# Fitting a nanobody to a helical face of an LprI-like protein

A methionine, greasy and flexible, lies amid aromatic and charged side chains on one helical face of our target, a Brevundimonas protein containing a lysozyme inhibitor LprI-like N-terminal domain. Our binder is a nanobody. Nothing here is tested at the bench: structures and binding outcomes alike are computed.

Target: MIALFAATALSFAQADPEIQAQMTPVYLQCMAAAGRVPERRLACMTAETERQDHRLNVVYRRMRTAASPEDRIELRDMERAWIQMRDSYCAADRARAGAGSRAAVAFADCYLAETIERRVWLEHRGN

Starting nanobody: QVQLQESGGGLVQAGGSLRLSCAASGNTFSTKTMGWYRQAPGKEREFVAAIRPDGGTVYADSVKGRFTISRDNAKNTVYLQMNSLKPEDTAVYYCASRSVGYWGQGTQVTVSS

Predicted complex (target, then binder):
């Protein structure tokens, strides 16, 4: 039986077109080469998440440094709330995908999408 | 820019119900995951529930089975139906996009014993 990796249930069907436009050429080439092999796809997603997380942290630190004391508190509270939502939401995606590599890919896809969305949002706000 | 306006809070007895609304203005509501958060006095904000554009939902364990999140994309509005309310649910409730960058002013929910 061909296991239908839950591409039908994966969160990238939920991806904002703005988020999809943010994928790096390196990621797109990695995914094309990975094909349907879950472990290779997971590696691509993990590497892209590291790239996007780095950019996110640069933006966040810049915003925090530029912010007033009051705005720093709000920025911290928003970031903590975002982390709570990300963790809960991506864990739910993992659970829906079941077990094994399918669940790992579902989590990684959700986590990557969340990281990009947050980075883009911070860049827009911090502009 | 997205602006969010929460409403529907109030005083209610334990065991009662309230329905919160969050009206969004601006672009792209229909493409964004929306969520509810709450903050009790002296505590940090905590996640309550979120809903995807396609209607998929996730809830914090403390509210699962009692609260229902829903959305009406035509009205750019997200709702939180809160049933079987407990004093521990007392908090200011905030609506936010999944990006958690746009807070409303919040709506106070007070549950008396």
């Amino acid at each position: 039986m061909i296991a239908l990796f839950a591409a039908t249930a994966l969160s990238f069907a939920q991806a904002d077109p703005e988020i999809q436009a943010q994928m790096t050429p390196v990621y797109l080439q990695c995914m094309a080469a990975a094909g349907r092999v879950p472990e290779r796809r997971l590696a691509c997603m993990t590497a892209e998440t590291e790239r996007q997380d780095h950019r996110l942290n640069v933006v966040y630190r810049r915003m925090r440094t530029a912010a007033s004391p009051e705005d720093r508190i709000e920025l911290r509270d928003m970031e903590r709330a975002w982390i709570q939502m990300r963790d809960s939401y991506c864990a739910a995606d993992r659970a829906r995908a079941g077990a094994g590599s399918r669940a790992a890919v579902a989590f990684a896809d959700c986590y990557l999408a969340e990281t990009i969305e947050r980075r883009v949002w911070l860049e827009h706000r911090g502009n | 820019q997205v602006q969010l306006q929460e409403s529907g809070g109030g005083l209610v007895q334990a065991g009662g119900s309230l329905r919160l609304s969050c009206a969004a203005s601006g672009n792209t509501f229909s493409t964004k995951t929306m969520g509810w958060y709450r903050q009790a006095p002296g505590k940090e904000r905590e996640f309550v529930a979120a809903i995807r554009p396609d209607g998929g939902t996730v809830y914090a364990d403390s509210v699962k089975g009692r609260f229902t999140i829903s959305r009406d994309n035509a009205k750019n509005t997200v709702y939180l139906q809160m049933n079987s309310l407990k004093p521990e649910d007392t908090a200011v409730y905030y609506c936010a996009s999944r990006s958690v960058g746009y807070w409303g002013q919040g709506t106070q929910v007070t549950v008396s014993s």

Numbering runs sequentially along each chain, not by an antibody scheme. That methionine is the target's Met85. Every edit is made to the nanobody, and each design builds on and is compared with the incumbent, the best so far.

## Design 1

Problem: What does methionine in place of Tyr102, in CDR3, do?

Solution: Computed binding stays about level, and the start remains the incumbent. The tyrosine only grazes target Trp121, and the methionine only grazes target Arg125.

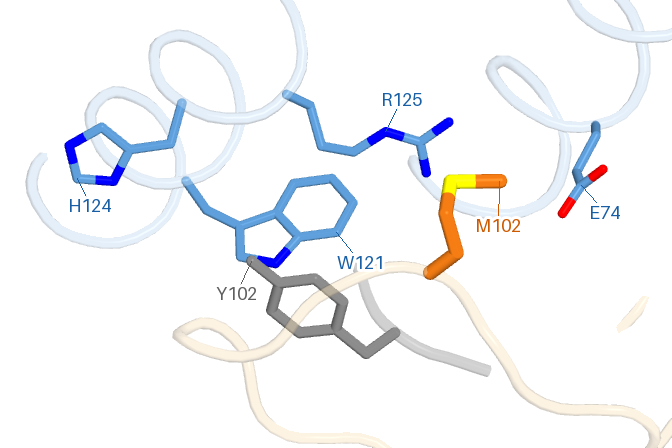
Methionine in place of Tyr102 near target Trp121 and Arg125, with the old side chain gray, the new orange and target residues blue. Only one of the repeated predictions is pictured each time, with dashes for its possible hydrogen bonds; the text counts only contacts that most of the models share.

## Design 2

Problem: What about asparagine in place of Thr31, leucine in place of Arg52, isoleucine in place of Arg98 and tyrosine in place of Ser99?

Solution: The design ranks lower and is dropped. Its placement is uncertain, so new contacts cannot be read. It removes the salt bridges from Arg52 to target Asp93 and Arg98 to target Glu114, plus Ser99's hydrogen bond to target Glu117, but no single edit can be blamed.

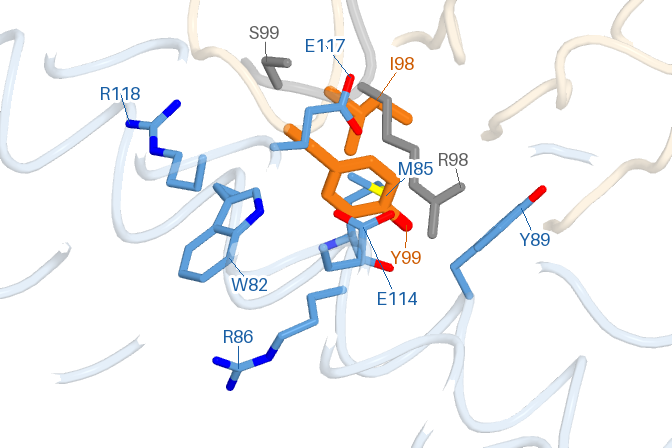
Isoleucine in place of Arg98 and tyrosine in place of Ser99, overlaid on the earlier pose near target Met85, Glu114 and Glu117.

## Design 3

Problem: Can the site use methionine in place of both Ala50 and Arg98, proline in place of Val100 and phenylalanine in place of Gly101?

Solution: The design is predicted to bind better and becomes the incumbent. The pose shifts, and Phe101 nestles against the target's Met78, Ala81, Trp82 and Met85, its backbone hydrogen bond moving from Arg125 to Arg118. Met50 and Pro100 make new contacts, the former with target Met85 and Tyr89, the latter with target Trp121. Met98 trades a salt bridge for broader packing. Burying greasy surface probably helps, though the edits share the credit.

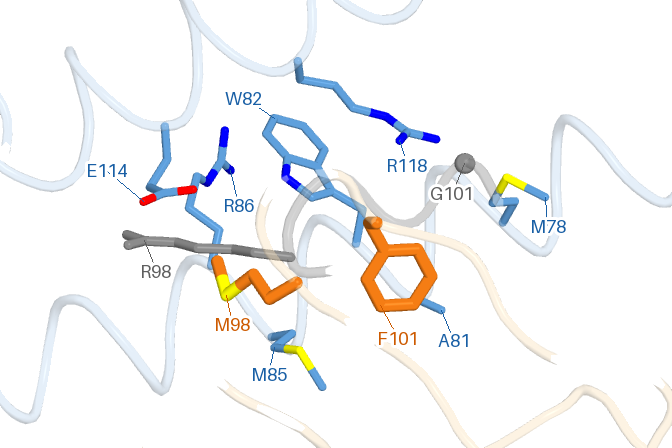
Methionine in place of Arg98 and phenylalanine in place of Gly101, with target Met78, Trp82, Met85 and Glu114.

## Design 4

Problem: Does valine in place of Gly56, in CDR2, matter?

Solution: The modelled interaction gets much stronger, and the valine is kept. Glycine has no lasting contact, and valine merely brushes target Ala92 and Arg96, too little to explain the gain. It may restrict the loop's motion.

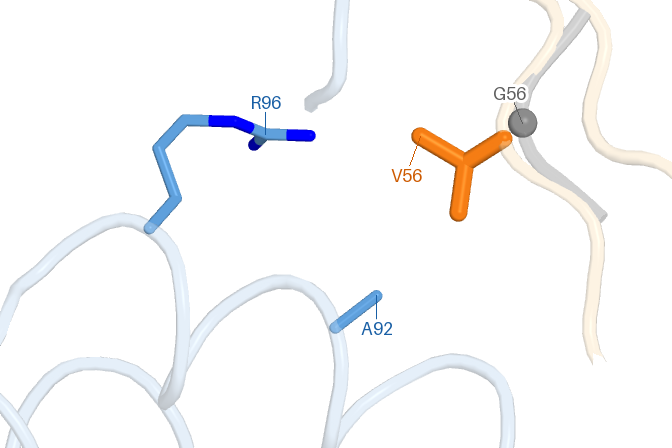
Valine in place of Gly56, beside target Ala92 and Arg96.

## Design 5

Problem: How do tryptophan in place of Val58 and isoleucine in place of Ser97 fare?

Solution: Computed binding goes down sharply, so neither stays. Trp58 leans on target Ser88, which valine only skims, while Ile97 loses serine's faint touch on target Met85. These small changes leave the drop unexplained.

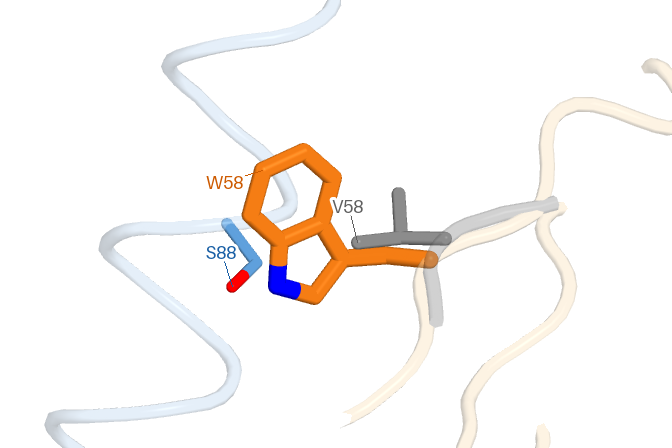
Tryptophan in place of Val58, beside target Ser88.

## Design 6

Problem: What happens with glycine in place of Phe101?

Solution: This design ranks far lower, and the incumbent stands. Glycine cannot replace the ring's packing against target Met78, Ala81, Trp82 and Met85, and the backbone hydrogen bond to target Arg118 disappears. As a lone edit, it singles out Phe101 as a likely anchor.

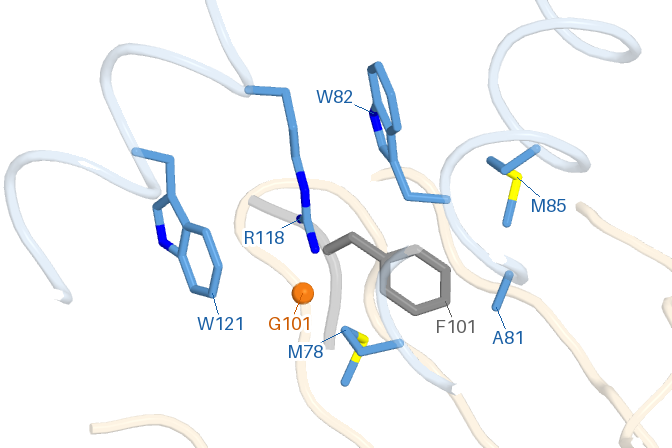
Glycine in place of Phe101, with target Met78, Ala81, Trp82 and Met85.

## Design 7

Problem: Does CDR2 suit isoleucine in place of Arg52?

Solution: The design is predicted to bind worse, so arginine stays. Isoleucine still rests against target Tyr89 but loses the hydrogen bond to its backbone, the contact with target Ala92 and the salt bridge to target Asp93. Those apparently outweigh any repulsion between Arg52 and the target's Arg96.

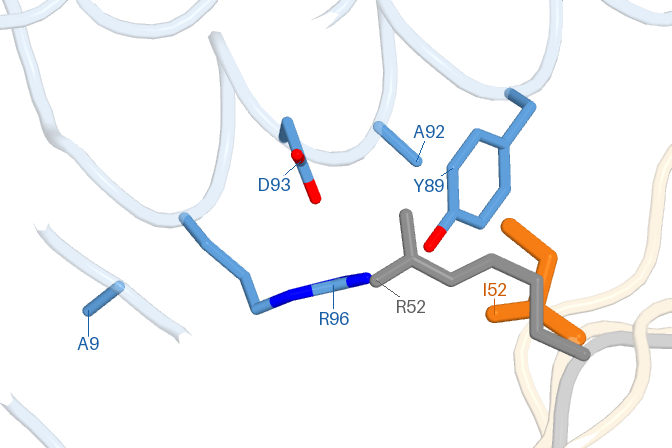
Isoleucine in place of Arg52, with target Tyr89, Ala92, Asp93 and Arg96.

## Design 8

Problem: What comes of proline in place of Ser99?

Solution: Computed binding goes up, giving a new incumbent. Serine touches target Phe12 and hydrogen-bonds to target Glu114; proline gives up that bond and lies against both Phe12 and Glu117. Consecutive prolines may stiffen CDR3 in a useful shape.

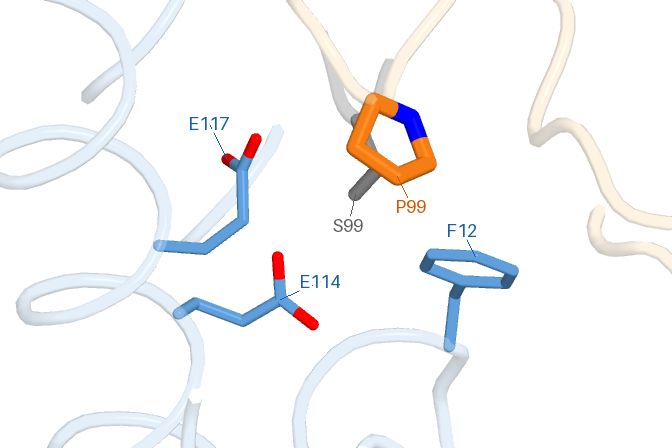
Proline in place of Ser99, with target Phe12, Glu114 and Glu117.

## Design 9

Problem: What follows from aspartate in place of Thr31, isoleucine in place of Thr33, leucine in place of Met98 and glycine in place of Pro100?

Solution: The modelled interaction gets much weaker, and the edits are discarded. Asp31 hardly reaches target Phe12. Leu98 keeps contact with target Met85, but Ile33 loses it, and Gly100 only skims target Trp121, where proline sits snugly. Thinner packing and a looser loop could both contribute.

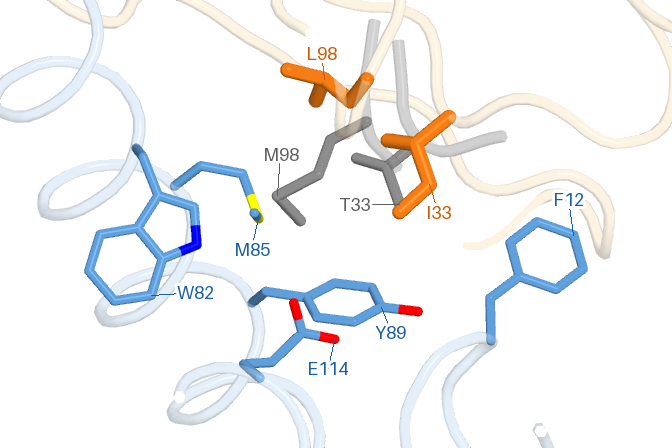
Isoleucine in place of Thr33 and leucine in place of Met98, with target Met85 and Tyr89.

## Design 10

Problem: How does arginine in place of Pro100 compare?

Solution: It ranks far lower, so proline remains. Arginine keeps contact with target Trp121 and adds a salt bridge to target Glu117. However, the binder's Thr33 and Tyr37 slip off target Met85, and Pro99 leaves target Phe12. Proline's shape seems worth more than the added charge pair.

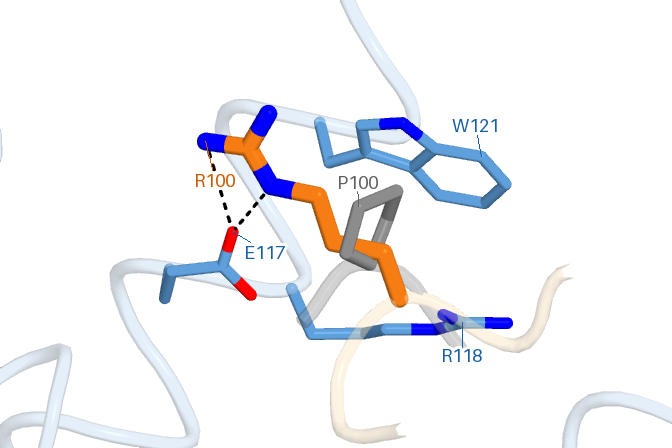
Arginine in place of Pro100, with target Glu117, Arg118 and Trp121.

## Design 11

Problem: What is the effect of aspartate in place of Gly35?

Solution: Computed binding goes down steeply, with no reliable placement, and the edit is dropped. Glycine lies just within reach of target Met85, so a side chain here may crowd the interface, and a buried charge would add to the cost.

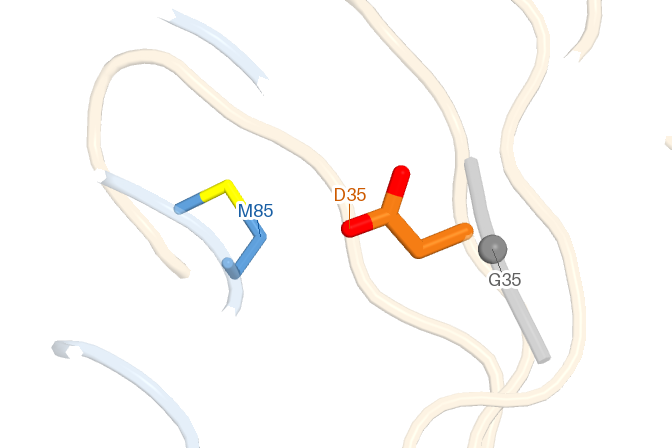
Aspartate in place of Gly35, near target Met85.

## Design 12

Problem: How about proline in place of Gly35, lysine in place of Arg52, tyrosine in place of Pro99 and leucine in place of Phe101?

Solution: The design is predicted to bind far worse, and the incumbent holds. No trustworthy pose emerges. The edits disturb the binder's contacts with target Met85, Asp93, Phe12 and Trp82 at once, so their effects cannot be separated.

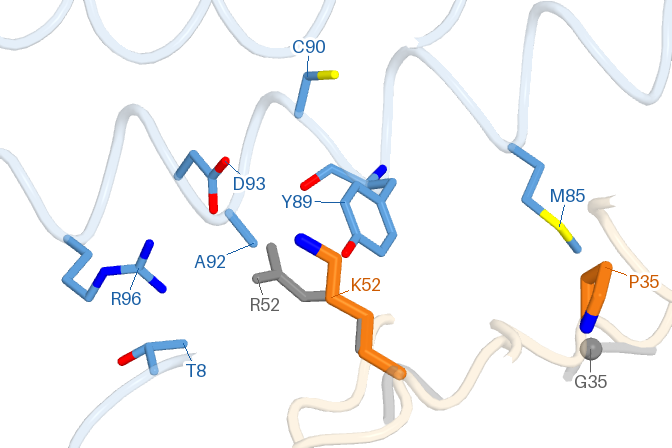
Lysine in place of Arg52 and proline in place of Gly35, overlaid on the earlier pose near target Met85, Tyr89 and Asp93.

## Design 13

Problem: What do aspartate in place of Thr31 and methionine in place of Phe101 bring?

Solution: The pair ranks much lower and is set aside. Neither residue at 31 holds a contact. Met101 reaches target Trp82 and Met85 but loses Met78, Ala81 and the backbone bond to Arg118, while the binder's Trp103 loses its hydrogen bond to target Glu74. Methionine probably covers this patch less fully than a ring.

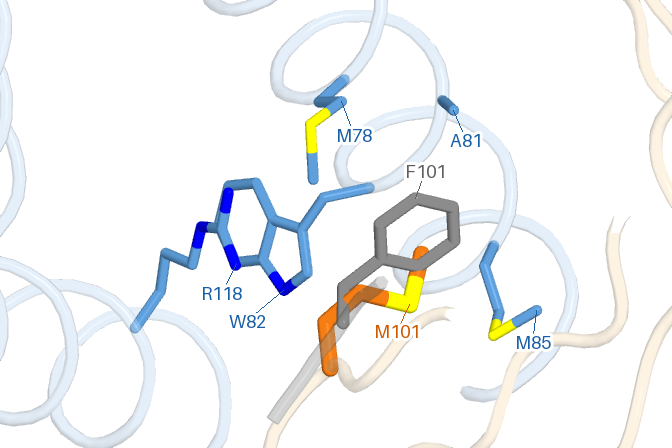
Methionine in place of Phe101, with target Met78, Ala81, Trp82 and Met85.

## Design 14

Problem: How does CDR3 take phenylalanine in place of Ala96, arginine in place of Met98, asparagine in place of Pro100 and histidine in place of Phe101?

Solution: The modelled interaction gets far weaker, and nothing carries forward. In a shifted pose, Arg98 leaves target Met85 for salt bridges with Glu114 and Glu117. His101 abandons the greasy patch for target Glu117 and Trp121, while Phe96 and Asn100 find no stable partner. Polar contacts seem a poor exchange for the lost packing.

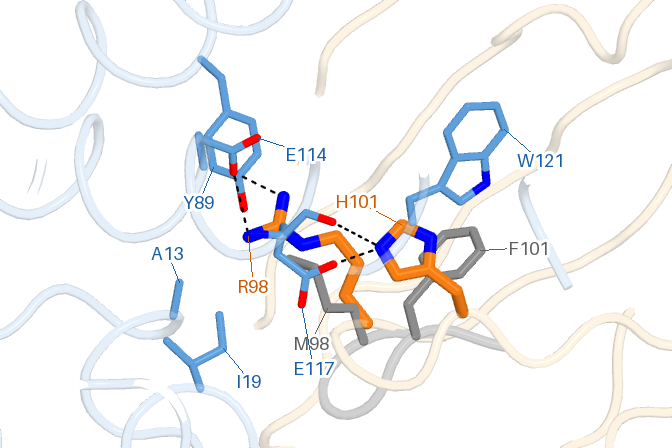
Histidine in place of Phe101 and arginine in place of Met98, with the old binder overlaid on the new pose near target Glu114, Glu117 and Trp121.

## Design 15

Problem: Where do valine in place of Thr31 and leucine in place of Tyr102 lead?

Solution: This design ranks higher and takes over as incumbent. Val31 meets target Phe12, where threonine has no regular contact. Leu102 settles against target Trp121, whereas tyrosine only brushes target Met78. Both put a greasy side chain on an aromatic ring, and either could supply the gain.

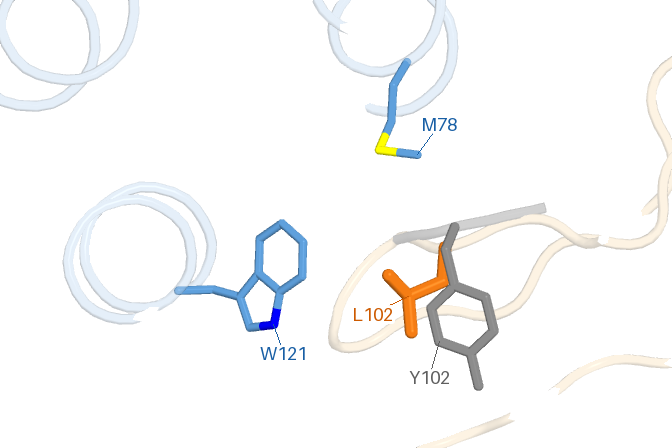
Leucine in place of Tyr102, with target Met78 and Trp121.

## Design 16

Problem: What results from tryptophan in place of both Gly35 and Phe101?

Solution: Computed binding goes down a long way, and the incumbent stays. The model cannot place the binder with confidence. Both original residues border target Met85, so crowding is plausible, but Trp101 cannot be judged apart from Trp35.

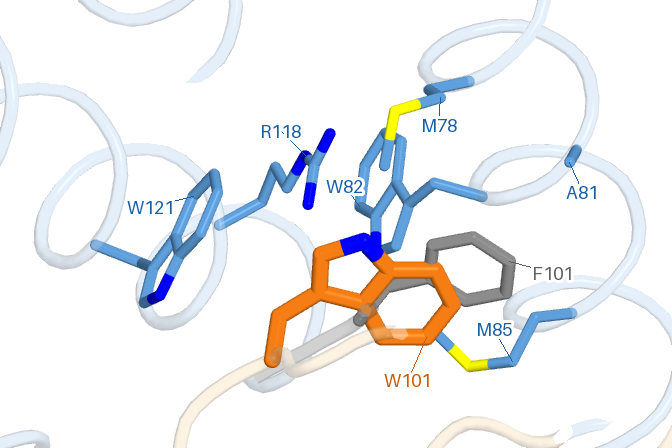
Tryptophan in place of Phe101, with target Met78, Trp82 and Met85.

## Design 17

Problem: How does CDR2 respond to tyrosine in place of Met50 and glutamate in place of Arg52?

Solution: The design is predicted to bind much worse and is not kept. Tyr50 retains methionine's contacts and adds a hydrogen bond to target Ser88's backbone. Glu52 pairs with target Arg96 but forfeits the Asp93 salt bridge and the bond to Tyr89's backbone, and the binder's Val31 leaves target Phe12. Losing arginine may again be costly, though the edits are not tested apart.

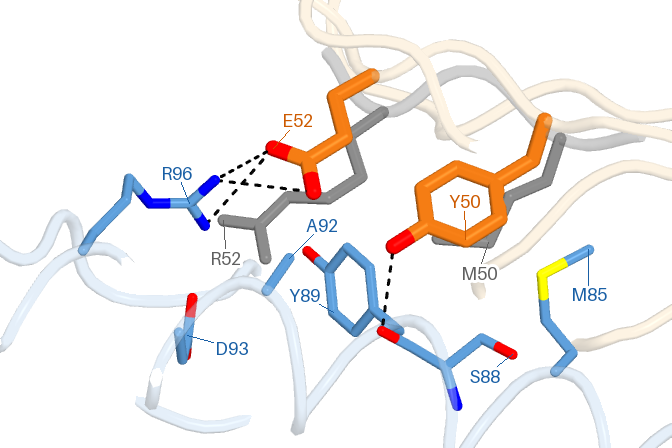
Glutamate in place of Arg52 and tyrosine in place of Met50, with target Ser88, Tyr89, Asp93 and Arg96.

## What this target wants

Design 15 is the overall best, predicted to bind far better than the start and with a confidently modelled interface. It carries the edits Val31, Met50, Val56, Met98, Pro99, Pro100, Phe101 and Leu102.

Final nanobody: QVQLQESGGGLVQAGGSLRLSCAASGNTFSVKTMGWYRQAPGKEREFVAMIRPDGVTVYADSVKGRFTISRDNAKNTVYLQMNSLKPEDTAVYYCASMPPFLWGQGTQVTVSS

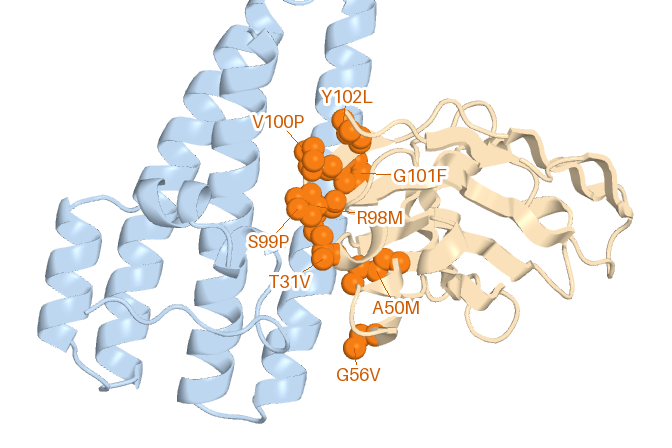
The final complex, target pale blue and binder pale orange, with side chains that differ from the start as orange spheres.

The predictions favor a hydrophobic center: Phe101 against target Met78, Ala81, Trp82 and Met85, with the binder's Thr33, Met50 and Met98 covering Met85 and Tyr89. They favor compact nonpolar residues at the flanks, Val31 and Pro99 on target Phe12, and Pro100 and Leu102 on target Trp121. Valine is also preferred to glycine at binder position 56, for unclear reasons.

Polar contacts ring this center. Binder Arg52 pairs with target Asp93, Asp54 with Arg96 and Glu44 with Arg80, while the framework's Tyr37 and Trp103 hydrogen-bond to the target's Ala81 backbone and Glu74.

On this evidence, avoid replacing the binder's Gly35, Arg52 or Pro100, shrinking Phe101, or trading packing around target Met85 for new salt bridges.